# Designing an antibody Fv against the toxin HicA

The target is HicA from Actinomycetota, the toxin of a bacterial toxin–antitoxin pair. The sequence shown may be one domain of the protein.

Target sequence: MTKQKAIIKALRKAAKARNMPFEQAPRKGGNHDIWLLDGKMIVIPRHKEIPELTTASIYKQAAEKLGKDWWK

Its site spans strands carrying H32, I34, M41 and V43, loops including R27 to N31, and a helical surface including L53, T54, S57 and Q61.

Starting Fv: VH: EVQLVQSGAEVKKPGDSLKISCKGSGYTFTDHFIGWVRQKPGKGLEWMGIIDPDSSSTRYSPSSLGQVSISVDKSISTAYLQWSSLKASDTAMYYCARDYYEDGYYSFGDGYGYWGQGTLVTVSS VL: QSVLTQPPSVSAAPGQKVTISCSGSNSYMANQEISWYQQLPETAPKLLIYENNKRPSGIPDRFSGSKSGTSATLGITGLQTGDEADYYCGTLDFILQGSVFGTGTKVTVL

Folding the sequences together gives this model.
């Protein structure tokens, strides 16, 4: 399990380092937030703890903008 | 009144290209994602993908990725589903859909409250 | 990948209650919110339930939704012949970051 705050913090830090916007879209619906990483949709569950498989999927999808293996 | 109006039925041959449309009205088009859902004859609903009209950002199901293209022209409040080369297995009813929520909010596939009437695509030799 | 499993069919006499289950594998469902759709013959799907148990405007309260753990349920009370349709559950899959629909259930009014 990985804390949701840690995932958001990692994405924000990496986006800032690359001079890319990372902004939360207005939330609608139940259990998820949508973030825009340089215009790319990143869907993050609204839970304190995020399963490792979901965390890995979020990081890999962000790699289109942040580069391969950016979270390592 | 929120409406999604789709282009008319299509009869095509394998290898043909095709672009079908979904025009939204009665709401702020860029405030809501548009999803595409197919239903093959006698089968259930299958999600194909979704687009944010504001950013043009898309997501595709694994079976649709690389097989179709989803796009928008926000100047005319219209989303598109496009094939470069149709297959007989593409024969299906195709629906566009929008979330149930009011303007100013996004929802990514959380509840499709408004649906187009469907576009029947028949691909046969 | 992700599969939301529903019974193929359920049936009951007019006025009775039916329930339709929607099950995901493992703890898949625990973090997701379930929607329900009615598809009458030859028509587009219609949203009945969103966020597990909320009804859109115009949906009568004889349609109800609930969710417990990895399973969700649609209940239809006071069954009417006009309720003969296919019913689908749906959710957002966080791993795929995309929507999924259930396998579908045909409701027959006897």
């Amino acid at each position: 399990m990985t804390k949701q705050k840690a995932i958001i913090k990692a994405l924000r830090k990496a986006a800032k380092a690359r001079n890319m916007p990372f902004e939360q879209a207005p939330r609608k619906g139940g259990n998820h937030d949508i973030w825009l990483l340089d215009g790319k949709m990143i869907v993050i569950p609204r839970h304190k703890e995020i399963p490792e498989l979901t965390t890995a999927s979020i990081y890999k999808q962000a790699a289109e903008k942040l580069g391969k293996d950016w979270w390592k | 009144e929120v409406q999604l109006v789709q282009s008319g039925a299509e009869v095509k041959k394998p290898g043909d290209s095709l672009k079908i449309s979904c025009k939204g009205s009665g709401y702020t088009f860029t405030d809501h994602f548009i999803g595409w859902v197919r239903q093959k004859p006698g089968k259930g609903l299958e999600w194909m993908g979704i687009i944010d009209p504001d950013s043009s950002s898309t997501r595709y199901s694994p079976s649709s990725l690389g097989q179709v293209s989803i796009s928008v022209d926000k100047s005319i409040s219209t989303a598109y589903l496009q094939w470069s080369s149709l297959k007989a297995s593409d024969t299906a009813m195709y629906y566009c859909a929008r979330d149930y929520y009011e303007d100013g909010y996004y929802s990514f596939g959380d509840g499709y409250g408004y649906w187009g009437q469907g576009t029947l695509v028949t691909v046969s030799s | 990948q992700s599969v939301l499993t529903q019974p193929p069919s359920v049936s009951a006499a007019p006025g009775q209650k039916v329930t339709i289950s929607c099950s995901g594998s493992n703890s898949y469902m625990a973090n997701q919110e379930i929607s329900w759709y009615q598809q009458l013959p030859e028509t587009a799907p219609k949203l009945l339930i969103y966020e597990n148990n909320k009804r859109p405007s115009g949906i009568p309260d004889r349609f109800s939704g609930s969710k417990s753990g990895t399973s969700a349920t649609l209940g239809i009370t006071g069954l009417q012949t006009g309720d003969e349709a296919d019913y689908y559950c749906g959710t957002l899959d966080f791993i795929l970051q995309g929507s999924v629909f259930g396998t579908g259930t045909k409701v027959t009014v006897l």

Binder residues are marked HC (heavy chain) or LC (light chain), and unmarked residues are the target's. Numbering runs sequentially along each chain. All structures and binding outcomes here come from computation, not measurement. Each mutant is built on, and compared with, the best design so far.

## 1. HC Y101R + LC F94Y

Q: How does the starting design respond to HC Y101R + LC F94Y?

A: The mutant underperforms in silico and is dropped. HC Y101, in CDR-H3, only grazes G30, whereas LC F94, in CDR-L3, packs against N31, H32, V43 and P45. The swaps add a positive charge near a basic target loop and a hydroxyl at a well-packed spot. Either could be responsible, and the mutant has no reliable pose to examine.

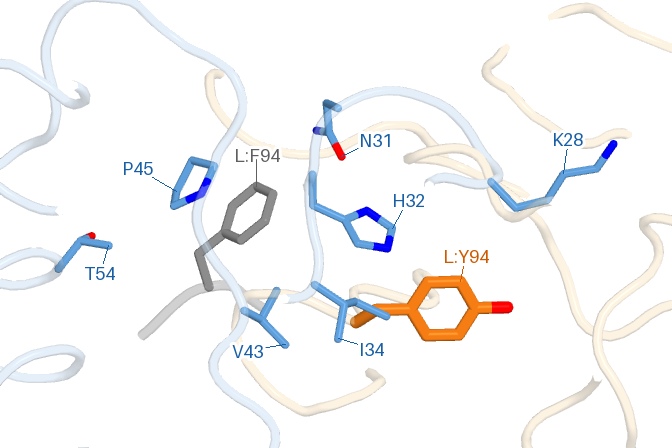
LC F94Y laid onto the earlier design's pose, with the old side chain in gray, the new one in orange and target residues, including N31, H32, V43 and P45, in blue. Here and below, any dashes link polar atoms that lie close in one sampled model; the text follows the consensus of the predictions, so the two can differ.

## 2. LC S99Y

Q: What happens when LC S99Y puts an aromatic ring in CDR-L3?

A: Predicted binding is stronger, and the swap is carried forward. Neither serine nor tyrosine touches the target consistently, so contacts do not explain the gain. The ring may act indirectly by supporting the loop.

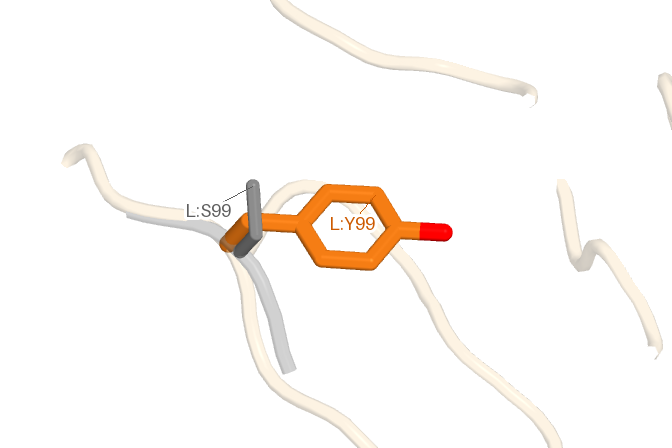
LC S99Y, with no target residue near enough to be drawn.

## 3. HC R59S + HC F108L

Q: What is the effect of two smaller side chains, HC R59S + HC F108L?

A: The pair is predicted to be very harmful and is discarded. HC R59, in CDR-H2, packs on M41 and hydrogen-bonds to its backbone, though it lies near the like-charged K40. HC F108, in CDR-H3, rests against H32, I34, M41 and V43, and its backbone bonds to H32. Leucine may cover this largely nonpolar patch less well, but the mutant's pose is uncertain and the two effects cannot be separated.

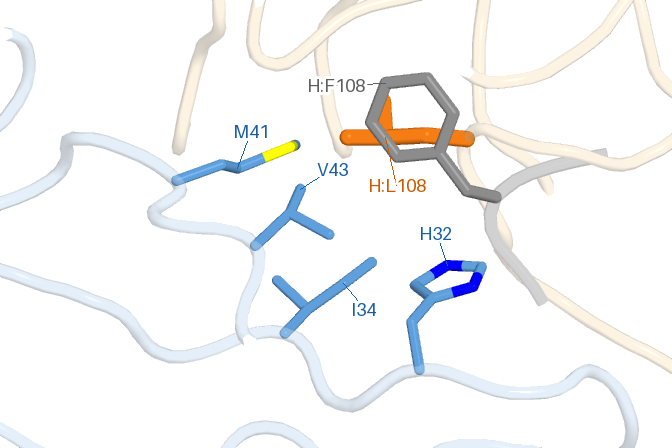
HC F108L beside target H32, I34, M41 and V43.

## 4. HC G104Y + LC F94I

Q: How does HC G104Y + LC F94I fare?

A: Predicted binding is much weaker, so neither swap stays. HC G104 has no consistent target contact, but replacing glycine could restrict the shape of CDR-H3. Isoleucine keeps LC position 94 hydrophobic while giving up the flat ring that lies against H32 and P45. With no dependable pose, both explanations remain open.

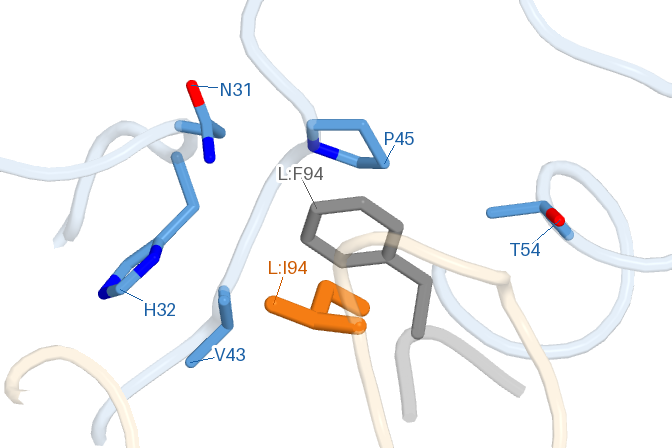
LC F94I with target N31, H32, V43, P45 and T54.

## 5. LC F94Q

Q: What does LC F94Q do on its own?

A: It is predicted to weaken binding greatly and is rejected. No trustworthy pose emerges, but this time the loss belongs to a single position. A flexible, polar glutamine is probably a poor substitute for phenylalanine's broad nonpolar face against H32, V43 and P45.

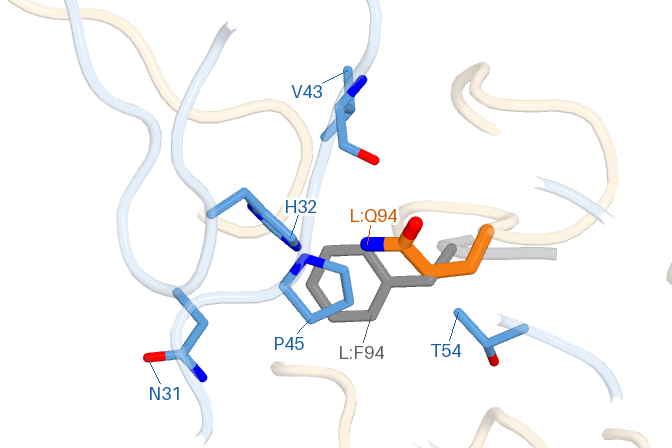
LC F94Q near target N31, H32, V43, P45 and T54.

## 6. HC R59D

Q: What follows from the charge reversal HC R59D?

A: The mutant underperforms badly in silico and is set aside. The arginine's closeness to K40 suggests that an acid would be welcome, yet the mutant cannot be placed with confidence. One possibility is that a short, charged side chain is costly to bury beside M41 and its backbone carbonyl.

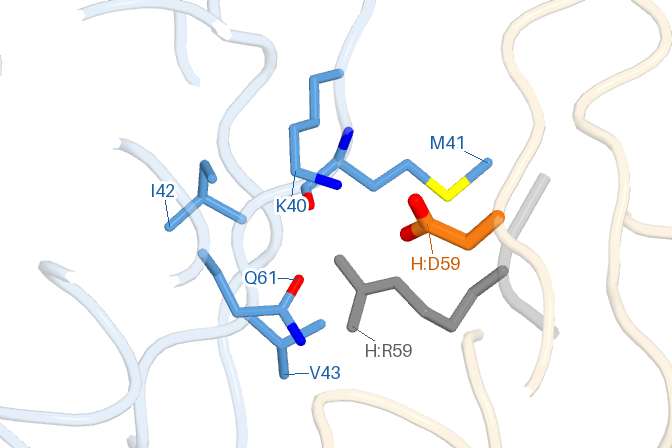
HC R59D with target K40, M41, I42, V43 and Q61.

## 7. HC F108I

Q: How does the hydrophobic exchange HC F108I turn out?

A: Predicted binding is far weaker, and the phenylalanine stays. Its ring spans H32, I34, M41 and V43, while the isoleucine mutant finds no convincing pose. Together with the leucine in mutant 3, this suggests that the patch needs aromatic size and shape as well as hydrophobicity.

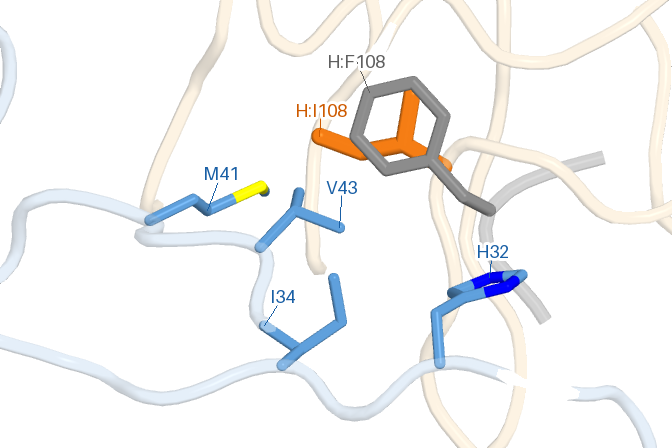
HC F108I facing target H32, I34, M41 and V43.

## 8. HC D52G + HC Y101V

Q: What comes of HC D52G + HC Y101V?

A: These swaps are predicted to weaken binding sharply and are not kept. HC D52, in CDR-H2, forms a salt bridge with R27 that glycine cannot make. HC Y101 merely brushes G30, though it might support its own loop. The missing acid is a plausible cause, but the pose is unreliable and neither swap is tested alone.

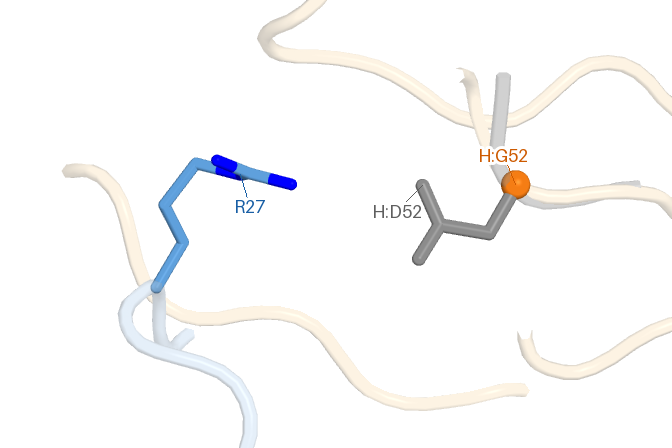
HC D52G laid onto the earlier design's pose, next to target R27.

## 9. HC D52E + HC R59G

Q: How do the CDR-H2 swaps HC D52E + HC R59G compare with the best design so far?

A: The mutant outperforms it in silico, and both swaps are carried forward. HC E52 keeps the negative charge, although here it shows only a light touch on M41 in place of the R27 salt bridge. HC G59 gives up the arginine's bond to M41 and its proximity to K40, and now just skims M41.

The neighbors rearrange. HC I50 packs on M41, and HC T58 forms a backbone-to-backbone hydrogen bond with G39. HC S57 trades its bonds to the G39 and M41 backbones for packing on G39, and LC N31 loses its packing on H47. Glycine may let CDR-H2 settle against the target backbone in a way that serine and aspartate do not, but the credit belongs to the pair.

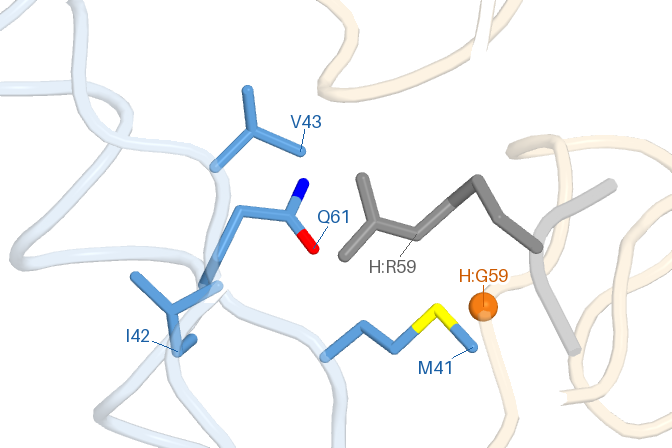
HC R59G with target M41, I42, V43 and Q61.

## 10. LC Y28D

Q: What does LC Y28D do in CDR-L1?

A: It is predicted to be helpful and joins the design. The tyrosine has no lasting target contact, while the aspartate lightly touches T54. Elsewhere, HC S57 gains packing on M41 and LC I95 on L53. A small acid may suit both the threonine hydroxyl and the target's overall positive charge, though the direct contact is slim.

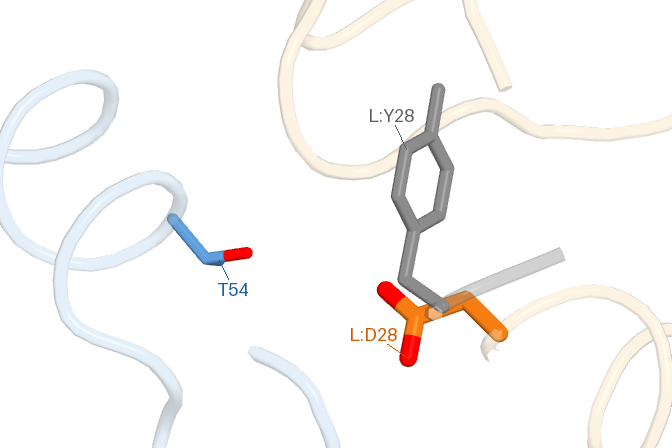
LC Y28D beside target T54.

## 11. HC Y106M

Q: What is the result of HC Y106M in CDR-H3?

A: Predicted binding is weaker, so the tyrosine remains. It grazes R27 and K28, while methionine grazes only K28. HC S57 also loses its packing on M41, and LC Q32 its hydrogen bond to N31. These distant losses hint that the ring helps position the binder despite its light contact.

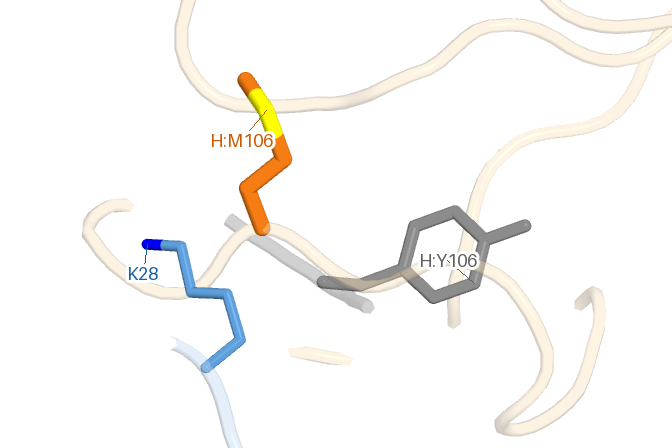
HC Y106M next to target K28.

## 12. HC Y105K + HC D110E

Q: How does CDR-H3 take HC Y105K + HC D110E?

A: The pair is predicted to strengthen binding, and both swaps are kept. HC Y105 packs on K28, whereas the lysine bonds to it backbone to backbone. HC D110 only brushes G30, but the longer glutamate hydrogen-bonds to its backbone. HC S107 gains a bond to H32 and packing on I34, while HC F33 loses its I34 contact.

CDR-H3 appears to fit the target loop more closely. The lysine's bond uses its main chain, so it is no evidence that positive charge helps, and neither swap can be credited alone.

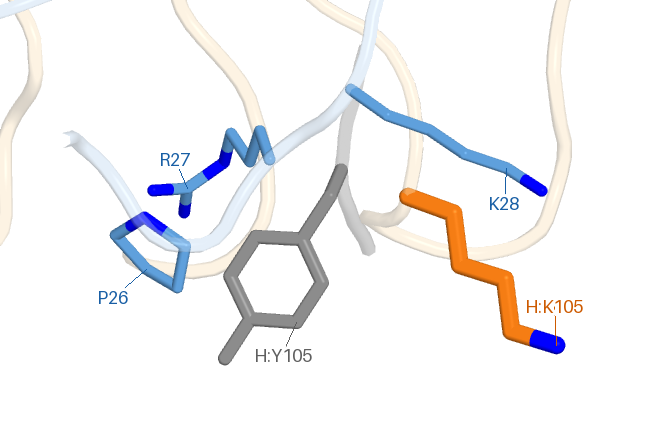
HC Y105K with target P26, R27 and K28.

## 13. HC G109K + LC I95V

Q: Where does HC G109K + LC I95V leave the design?

A: The pair is predicted to be harmless, but it offers no gain and is not adopted. LC V95 preserves isoleucine's packing on L53 and backbone bond to S57. HC G109 hardly touches H32, while the lysine forms a salt bridge with D33 but approaches the positive R27 and R46. LC L92 gains packing on V43, and hydrogen bonds are lost from HC K105 to K28, HC S107 to H32 and LC N31 to target N31. Gains and losses may cancel.

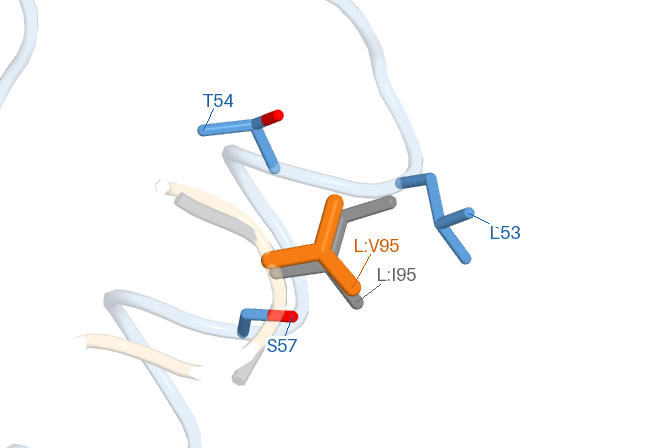
LC I95V with target L53, T54 and S57.

## 14. LC Q97F

Q: What happens when LC Q97F replaces an amide with a ring in CDR-L3?

A: The swap is predicted to be very harmful and is dropped. Glutamine packs on V43 and Q61 and hydrogen-bonds to the V43 backbone. Phenylalanine keeps the packing and adds M41, but cannot make that bond. HC F33 gains contact with I34 and LC F94 with I44, yet HC K105 loses its K28 bond and HC S107 its hold on H32 and I34. Extra packing seems a poor trade for these polar anchors.

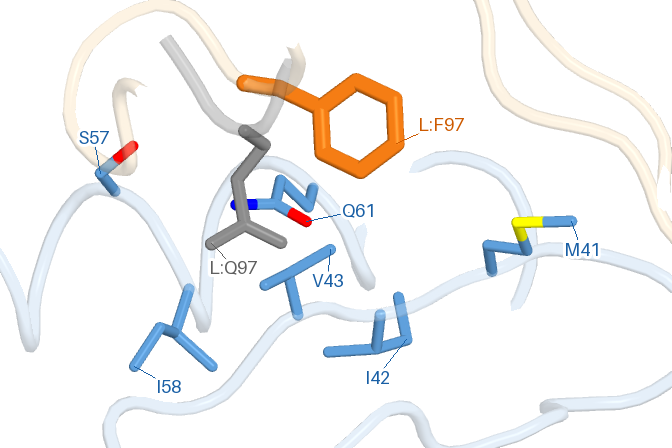
LC Q97F among target M41, I42, V43, S57, I58 and Q61.

## 15. LC F94Y + LC Q97F

Q: How does the combination LC F94Y + LC Q97F perform?

A: It underperforms by a wide margin in silico and is discarded. LC Y94 bonds to the N31 backbone and packs on H32, V43, P45 and T54, but LC F97 retains only Q61. New packing by HC F33, HC E110 and LC L92 comes with the loss of the HC K105 bond to K28, the LC Q32 bond to N31 and HC S107 packing on I34. LC Q97F alone is already very costly, so the tyrosine need not be at fault, but it provides no rescue.

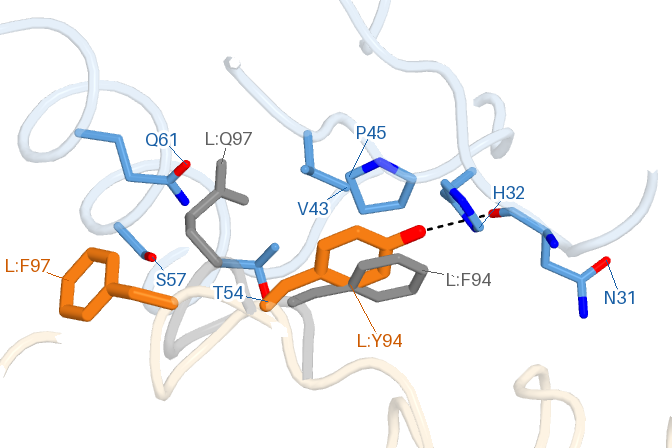
LC F94Y + LC Q97F with target N31, H32, V43, P45, T54, S57 and Q61.

## 16. HC F33Y

Q: What does the added hydroxyl of HC F33Y do in CDR-H1?

A: Predicted binding is about the same, and the swap is not kept. Phenylalanine packs on R27 and M41, while tyrosine packs on I34 and M41, and HC S107 loses its I34 contact. Either ring appears able to cover M41.

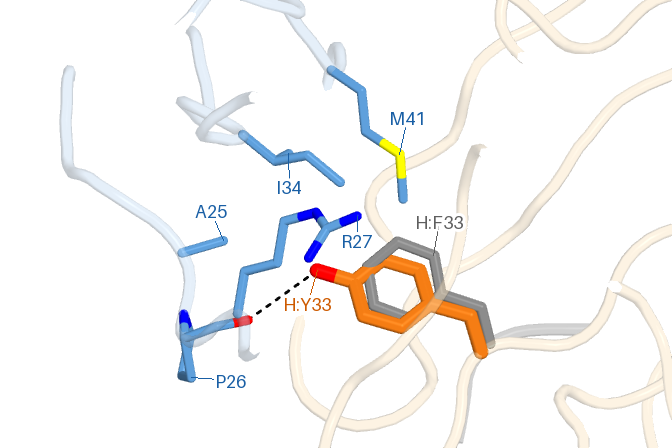
HC F33Y with target A25, P26, R27, I34 and M41.

## The final design

The best design overall is mutant 12, which carries HC D52E + HC R59G + HC Y105K + HC D110E + LC Y28D + LC S99Y. It far outperforms the start in silico, though its predicted interface is only moderately certain. In this final model, HC E52 does form a salt bridge with R27, and LC D28 hydrogen-bonds to T54.

Final Fv: VH: EVQLVQSGAEVKKPGDSLKISCKGSGYTFTDHFIGWVRQKPGKGLEWMGIIEPDSSSTGYSPSSLGQVSISVDKSISTAYLQWSSLKASDTAMYYCARDYYEDGKYSFGEGYGYWGQGTLVTVSS VL: QSVLTQPPSVSAAPGQKVTISCSGSNSDMANQEISWYQQLPETAPKLLIYENNKRPSGIPDRFSGSKSGTSATLGITGLQTGDEADYYCGTLDFILQGYVFGTGTKVTVL

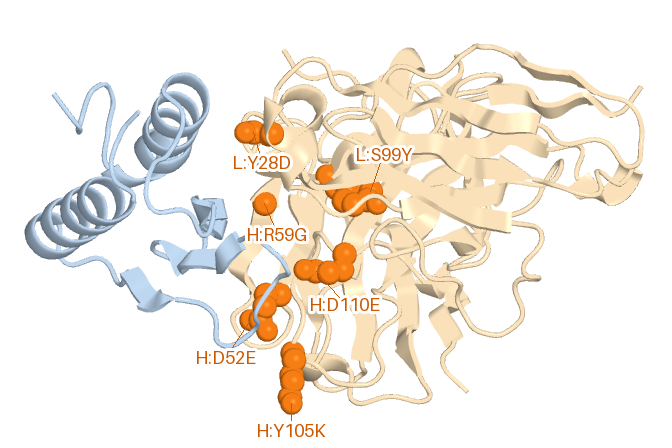
The whole final complex, with the target in pale blue, the binder in pale orange and side chains that differ from the start as orange spheres.

## What HicA wants from a binder

The predictions favor phenylalanine at LC 94, against N31, H32, V43 and P45, and at HC 108, against V43. They also favor glutamine at LC 97, where it can hydrogen-bond to the V43 backbone. There is more latitude at HC 33, where either phenylalanine or tyrosine covers M41, and apparently at LC 95, where isoleucine or valine meets L53.

Around this core, the favored design places acids at HC 52 for R27, HC 110 for the G30 backbone and LC 28 for T54. It has glycine at HC 59 and makes backbone bonds from HC T58 to G39 and M41, and from HC K105 and HC S107 to K28. The heavy-chain swaps are supported only as pairs. Tyrosines at LC 99 and HC 106 are also preferred, despite little or no direct contact.

The predictions argue against nonaromatic replacements at LC 94 or HC 108, aspartate at HC 59, methionine at HC 106, and trading the hydrogen bond of LC Q97 for hydrophobic bulk.